# Side-chain swaps in a minibinder against an HNH endonuclease domain protein

Our target is an HNH endonuclease domain protein from Limosilactobacillus.

Target sequence: MAKVHQCGEIRCHRIIPFDQRYCDVHAKLHAHDAYHNVSHKQRLKSYKTYNREHRDQVANSFYHSQEWQRVRTYVVNRDMYASGVSGITLTDHDLIVDHVVPRRLCKDPLDTDNLWCLSRREHLAKTKMEKHIADKPNGDNVLKHLNRQKWAVYIDRQLAREKHRGSR

Starting binder: MDEEFKRLTIEYARAGDNAALMALLTEMDYSISEEDIEEIAEELEEMGLPGAAELVREYWKRALALLAEIVLSEFF

Structure prediction before any mutation:
Amino acid sequence: MAKVHQCGEIRCHRIIPFDQRYCDVHAKLHAHDAYHNVSHKQRLKSYKTYNREHRDQVANSFYHSQEWQRVRTYVVNRDMYASGVSGITLTDHDLIVDHVVPRRLCKDPLDTDNLWCLSRREHLAKTKMEKHIADKPNGDNVLKHLNRQKWAVYIDRQLAREKHRGSR
Amino acid sequence: MDEEFKRLTIEYARAGDNAALMALLTEMDYSISEEDIEEIAEELEEMGLPGAAELVREYWKRALALLAEIVLSEFF
Repeated sequence: MAKVHQCGEIRCHRIIPFDQRYCDVHAKLHAHDAYHNVSHKQRLKSYKTYNREHRDQVANSFYHSQEWQRVRTYVVNRDMYASGVSGITLTDHDLIVDHVVPRRLCKDPLDTDNLWCLSRREHLAKTKMEKHIADKPNGDNVLKHLNRQKWAVYIDRQLAREKHRGSR
Repeated sequence: MDEEFKRLTIEYARAGDNAALMALLTEMDYSISEEDIEEIAEELEEMGLPGAAELVREYWKRALALLAEIVLSEFF
């Protein structure tokens, strides 16, 4: 089954193969990225470095895309800069817009119902717990069905444990 | 999907044996997807048992939530 994703152009909803950043229409507007699709196919030799660099490039382009930036701004304003866990207003330095269901598992990585604001410390705690859950049988299905309310409880619990142990 | 797991899930849901159903769904020794659960629920609906189908869907979600609690409580 071929992996697919949405075209990288804002307001374009065309679904395209994962190894392409833009659909055929928008690839012409981004000619540099169009040649990457052809070059990538020819470079599919068994080098780990090439595979890692390509995966990192795809992830990096998502978070730097205009679509992500617009959605992030919407979510920050919707949530009034407040942590979804503590309700405390966050500084720009401390605020992370995170996926409730992890990006790798969610249907639409731009679905604002699956996005909320966390502090950096809350985000780190969630990420550690996500990895721990994912290591278990059926862990990805667990992650697909944890909602904000459950995550808020788990994050609070984890941060309280760190405070009890004398962690920073 | 394991055919024995499917057979037992349908059997317990038809019988209204909620405790056995929950116990089966919380074992988590094999990967049961949402698609697998929906297949079972659709079969129950075809049998004229929409209440049992919804019970299977609900209890699967409860089993996933319980697994999260167990996993996180053991290491945090």

Every structure and every shift in binding I describe is computed, and none has been checked by experiment.

## M28S, L64Y and A68D

With M28S, L64Y and A68D in place, predicted binding falls. In the starting binder, our first template, Met28 rests on the target's Asn138, and Leu64 on its Asn141, Val142 and His145. Binder Ala68 grazes the target's Val142, Leu146 and Tyr154, a greasy patch that may resist an aspartate. But the variant cannot be placed reliably on the target, so I cannot single out a swap. We keep the template.

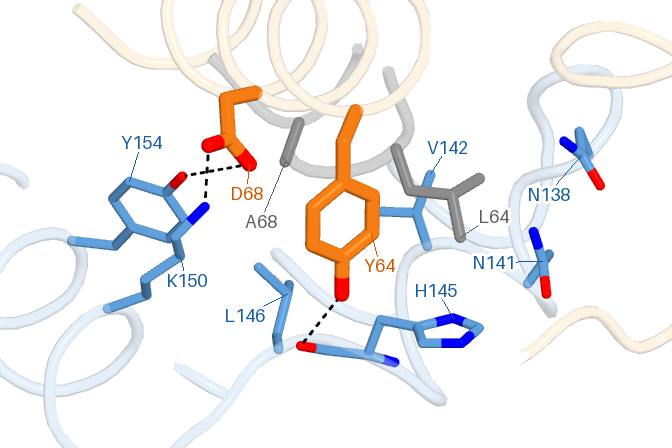
L64Y and A68D near target Asn141, Val142, His145 and Leu146, with old side chains gray, new ones orange and target residues blue. The close-ups each come from a single predicted structure, whose polar contacts are dashed; the text counts only contacts that most of the models share.

## S73D

S73D likely leaves complex formation unaffected, according to the prediction. On the binder's fourth helix, Ser73 only brushes target Arg161, and the aspartate finds no lasting partner. Small contact changes elsewhere bring no net benefit, and the template stays.

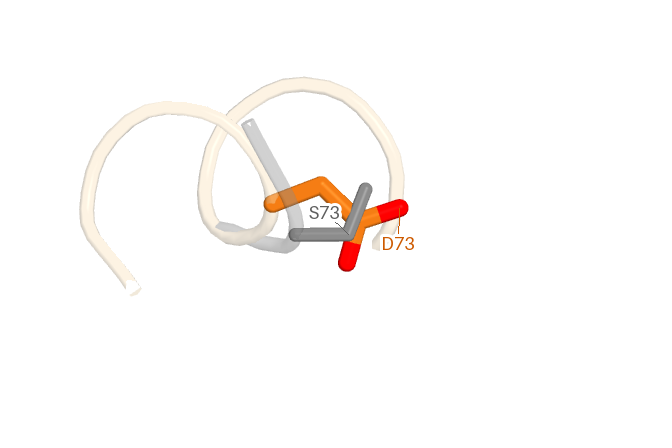
S73D, with the old binder overlaid on the new pose and no target residue near enough to draw.

## F75L

Once F75L is made, the binder is expected to grip about as tightly as the template does. Binder Phe75, late in the fourth helix, lies against target His132. Leucine keeps that contact, reaches target Met129 and hydrogen-bonds through its backbone to target Arg161. An aromatic ring seems dispensable here, but without a gain we keep phenylalanine.

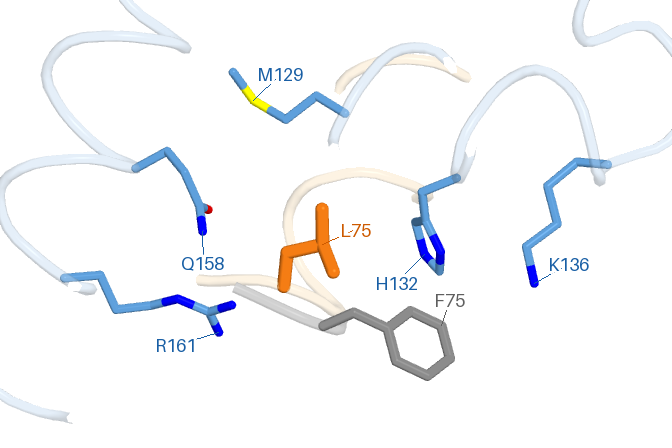
F75L beside target Met129, His132 and Arg161.

## L64E

Following L64E, modelled binding is essentially unaltered. Like the leucine, glutamate on the fourth helix lies against the target's Asn141, Val142 and His145, and it adds a hydrogen bond to the Val142 backbone. Perhaps that bond just repays the cost of taking a polar group out of water. Leucine stays.

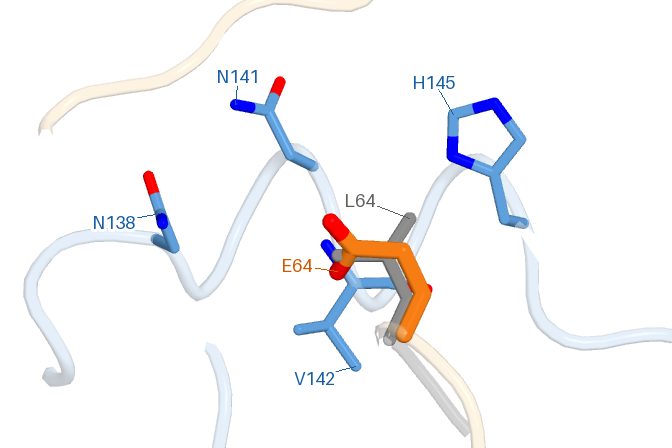
L64E near target Asn141, Val142 and His145, with the old binder overlaid on the new pose.

## V71Y

I'd call V71Y a big winner for predicted binding. Val71, on the binder's fourth helix, sits against the target's His132, Ile133 and Lys136. Tyrosine stretches further, covering target Ile133, Lys136 and Pro137 and hydrogen-bonding to the Pro137 backbone.

Its own backbone also bonds to target His132, but valine managed that in the neutral steps. So I infer that the gain comes from a ring that reaches the target's loop and a hydroxyl that fastens it there. This becomes the template.

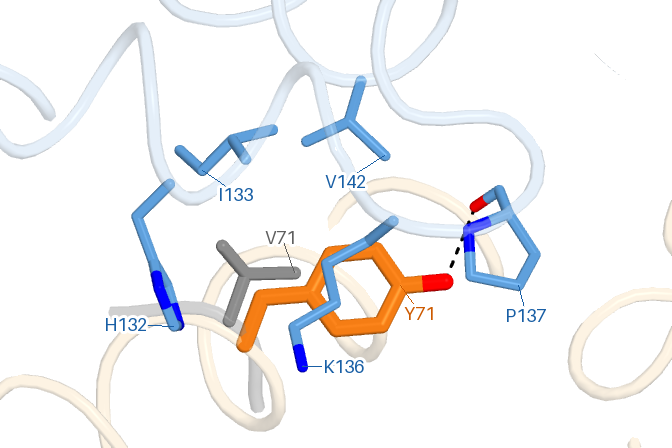
V71Y among target His132, Ile133, Lys136 and Pro137, with the old binder overlaid on the new pose.

## D29L

With D29L in place, computed binding stays level. Asp29, in a binder loop, has no stable partner, while leucine bonds through its backbone to target Asn138. Elsewhere the binder picks up packing on target Pro137 and His145 but gives up contacts with Asn141. It looks like an even trade, and the template is unchanged.

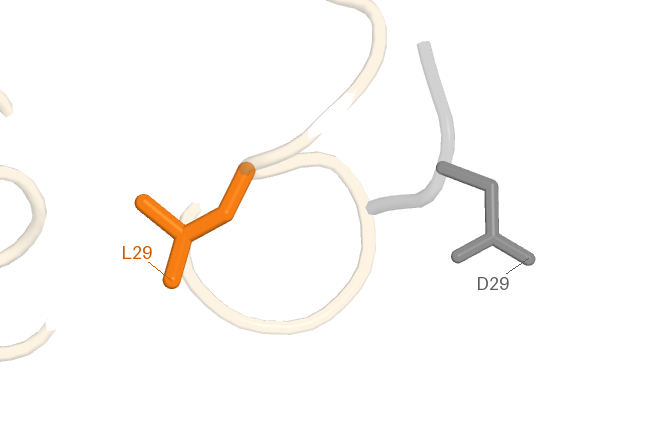
D29L, with the old binder overlaid on the new pose and no target residue within drawing range.

## D29E and I32V

Together, D29E and I32V are predicted to leave complex formation unaffected. Neither acid at binder position 29 holds on to the target. In the same loop, Val32 preserves the hydrogen bond from Ile32 to target Asn141, understandably, since that bond uses the binder's backbone. Neither swap is kept.

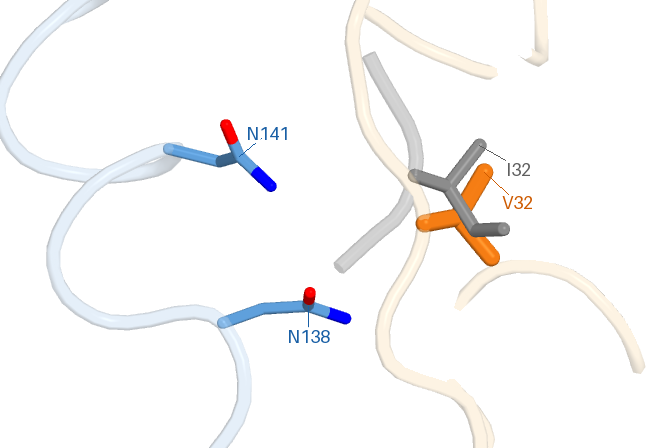
I32V beside target Asn138 and Asn141.

## Y30Q, E34H and Y71L

Once Y30Q, E34H and Y71L are made, the binder is expected to grip more loosely than the template. In the binder's loop, Gln30 settles against target Pro137 and Asn138. On its third helix, His34 trades a hydrogen bond to target His145 for one to the Asn141 backbone, and leans on target Lys144 and His145.

Binder Leu71, however, loses target Ile133 and Pro137, hydrogen bond included. I suspect that outweighs the gains, though this step doesn't isolate it. We keep the template.

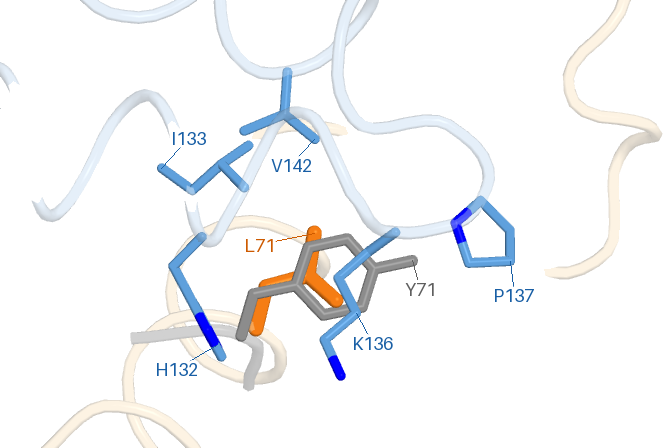
Y71L among target His132, Ile133, Lys136 and Pro137.

## D2I, D29W and E69Y

Following D2I, D29W and E69Y, predicted binding is reduced. Binder position 2 stays out of contact, and Trp29 merely skims target Asn138. On the fourth helix, Glu69 had leaned on and hydrogen-bonded to target Tyr154, whereas tyrosine hardly meets it or target Arg157. With several acids turning hydrophobic at once, the contacts don't settle the cause. None of these swaps goes forward.

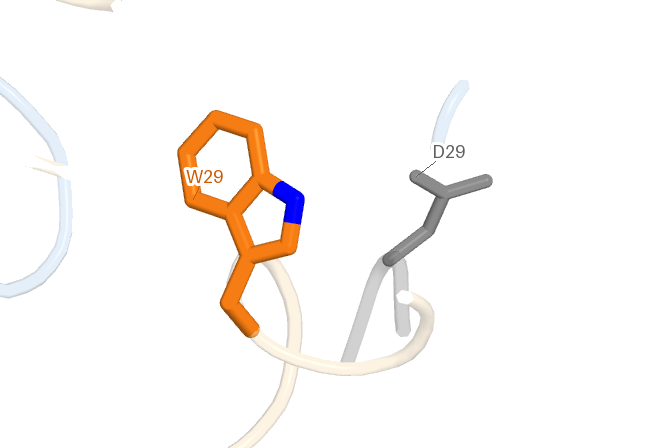
D29W, with the old binder overlaid on the new pose and no target residue close enough to show.

## A65S

I'd call A65S a winner for modelled binding. Ala65, on the binder's fourth helix, makes no lasting contact, but serine hydrogen-bonds to target His145. One turn away, binder Lys61 now engages that histidine too, through packing and a backbone hydrogen bond. A small hydroxyl plausibly secures this stretch without crowding it. This is our new template.

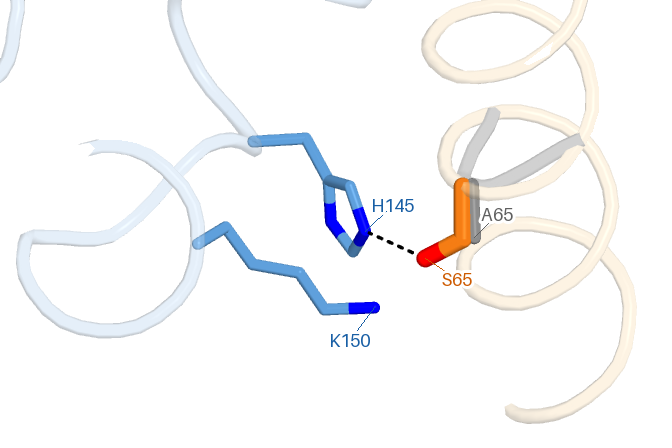
A65S beside target His145 and Lys150.

## L64Y, Y71W and F76Y

With L64Y, Y71W and F76Y in place, predicted binding falls sharply. Binder Tyr64 adds a hydrogen bond to target Asn141, but its neighbours Trp60 and Lys61 let go of target Asn141 and His145, respectively. Binder Trp71 reaches target Gly139 and Val142 but loses Pro137.

At the binder's tip, Phe76 had nestled against target Arg157, Gln158 and Arg161, while tyrosine makes only glancing contact. The combined bulk may spoil the fit, though I can't apportion blame. The template stands.

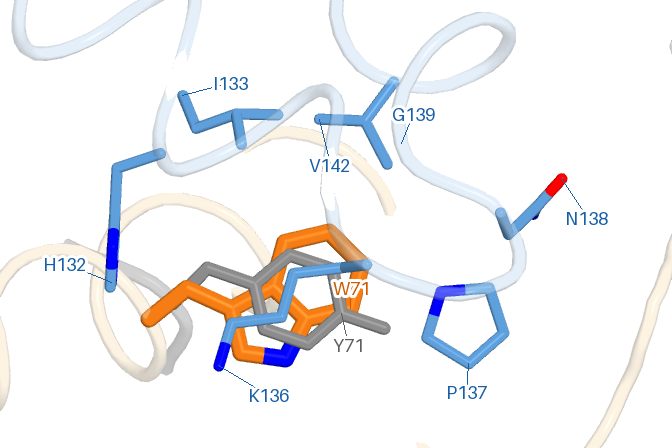
Y71W among target Ile133, Lys136, Pro137, Gly139 and Val142.

## L25F, E27S and M28P

L25F, E27S and M28P likely favor complex formation, the prediction says. Position 25, on the binder's second helix, stays off the target. In the following loop, Ser27 gains a backbone hydrogen bond to target Asn138, which Met28 had only grazed, and Pro28 rests on target Pro137. Proline may stiffen the loop in a useful shape, but the credit belongs to the group, and all three join the template.

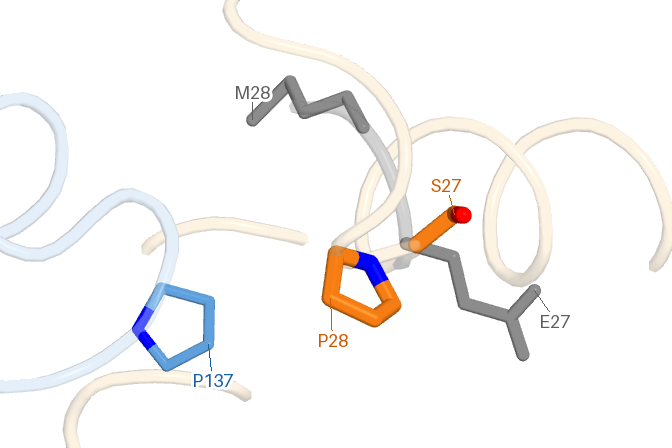
M28P and E27S near target Pro137, with the old binder overlaid on the new pose.

## F75Y

Once F75Y is made, the modelled grip is about as tight as the template's. Binder Phe75 by now touches the target's Lys128, Met129, His132 and Gln158. Tyrosine retains all but Lys128, and its hydroxyl finds no hydrogen bond on the target. This position again looks tolerant, and phenylalanine stays.

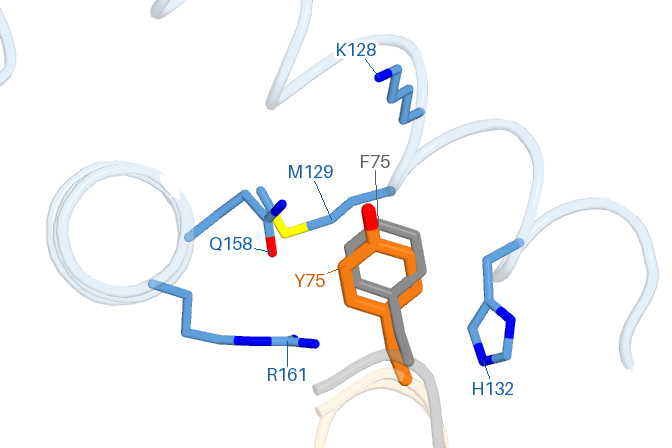
F75Y among target Lys128, Met129, His132 and Gln158.

## Y71E

Following Y71E, computed binding is greatly reduced. Binder Glu71 keeps the backbone bond to target His132 and still touches Lys136, but forfeits target Ile133 and Pro137, including the hydrogen bond to the latter. Binder Phe76 also slips off target Met129. This step isolates the tyrosine's value: a negative charge beside a lysine apparently cannot replace the ring and hydroxyl. We keep Tyr71.

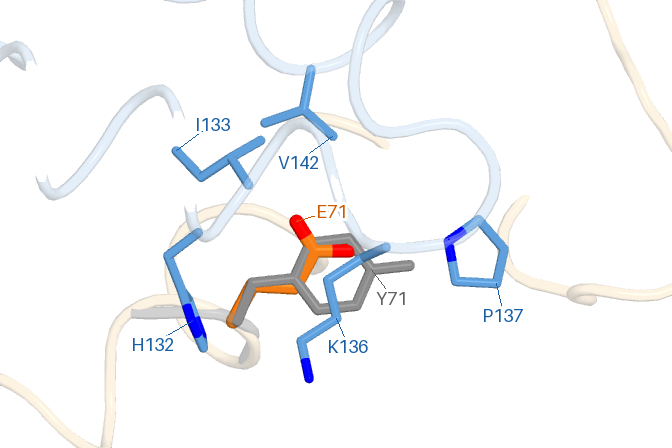
Y71E among target His132, Ile133, Lys136 and Pro137.

## E69K and S73D

I'd call E69K with S73D a winner for predicted binding. Binder Lys69 gives up glutamate's hydrogen bond to target Tyr154 and scarcely touches it, while Asp73 only brushes target Tyr154 and Arg157. Target Val142 now meets binder Tyr71 instead of Leu64.

These contacts don't readily explain the gain. S73D alone was neutral, which points toward the lysine or the pairing, but that was on an earlier template. Both swaps go forward.

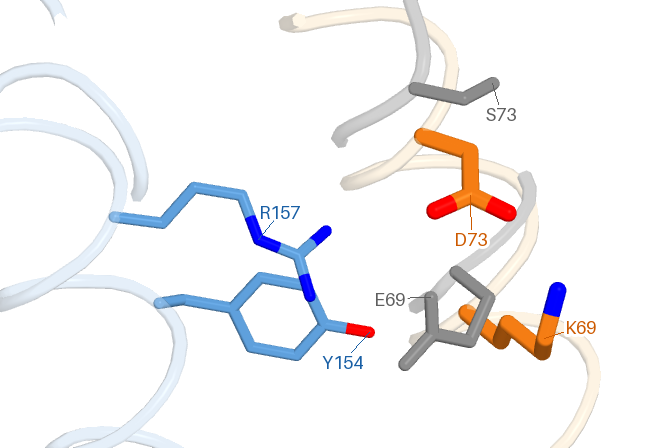
E69K and S73D beside target Tyr154 and Arg157.

## L72W

With L72W in place, modelled binding falls steeply. Leu72, on the binder's fourth helix, fits among the target's Met129, Ile133 and Tyr154. Tryptophan loses Ile133 and meets target Arg157 instead, while binder Phe76 parts from Met129. My reading is that the indole is too large for this hydrophobic pocket. Leucine stays.

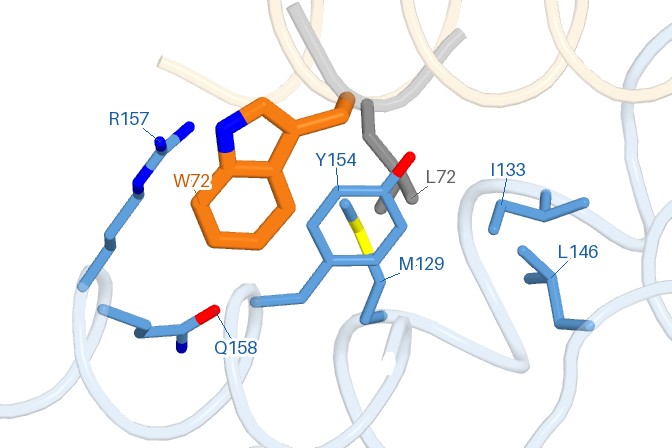
L72W among target Met129, Ile133, Tyr154 and Arg157.

## L25F, E27S, M28P, A65S, E69K, V71Y and S73D together

The best design carries these swaps. It is predicted to bind far better than the start, and its interface is modelled with confidence.

Final binder: MDEEFKRLTIEYARAGDNAALMALFTSPDYSISEEDIEEIAEELEEMGLPGAAELVREYWKRALSLLAKIYLDEFF

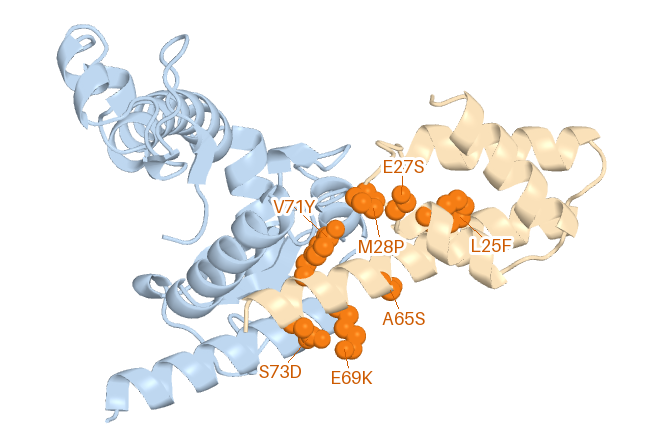
The whole final complex, with the target pale blue, the binder pale orange and side chains that differ from the start as orange spheres.

So what does this target want? The predictions favor a binder whose fourth helix carries the interface. Above all, they favor tyrosine at 71, reaching the backbone of target Pro137, and a compact hydrophobe, leucine, at 72, against target Met129, Ile133 and Tyr154. Serine at binder position 65 adds a small polar partner for target His145, and binder Phe76 lays its ring along target Tyr154, Arg157, Gln158 and Arg161.

On the binder, Phe25, Ser27 and Pro28 are favored as a group, and Lys69 and Asp73 as a pair. Position 75 accepts phenylalanine, leucine or tyrosine, and 64 accepts leucine or glutamate.

The predictions suggest caution with tyrosine at 64 or 76 and aspartate at 68, although these appear only alongside other swaps. Most clearly, they argue against giving up the binder's Tyr71 or enlarging its Leu72 to tryptophan.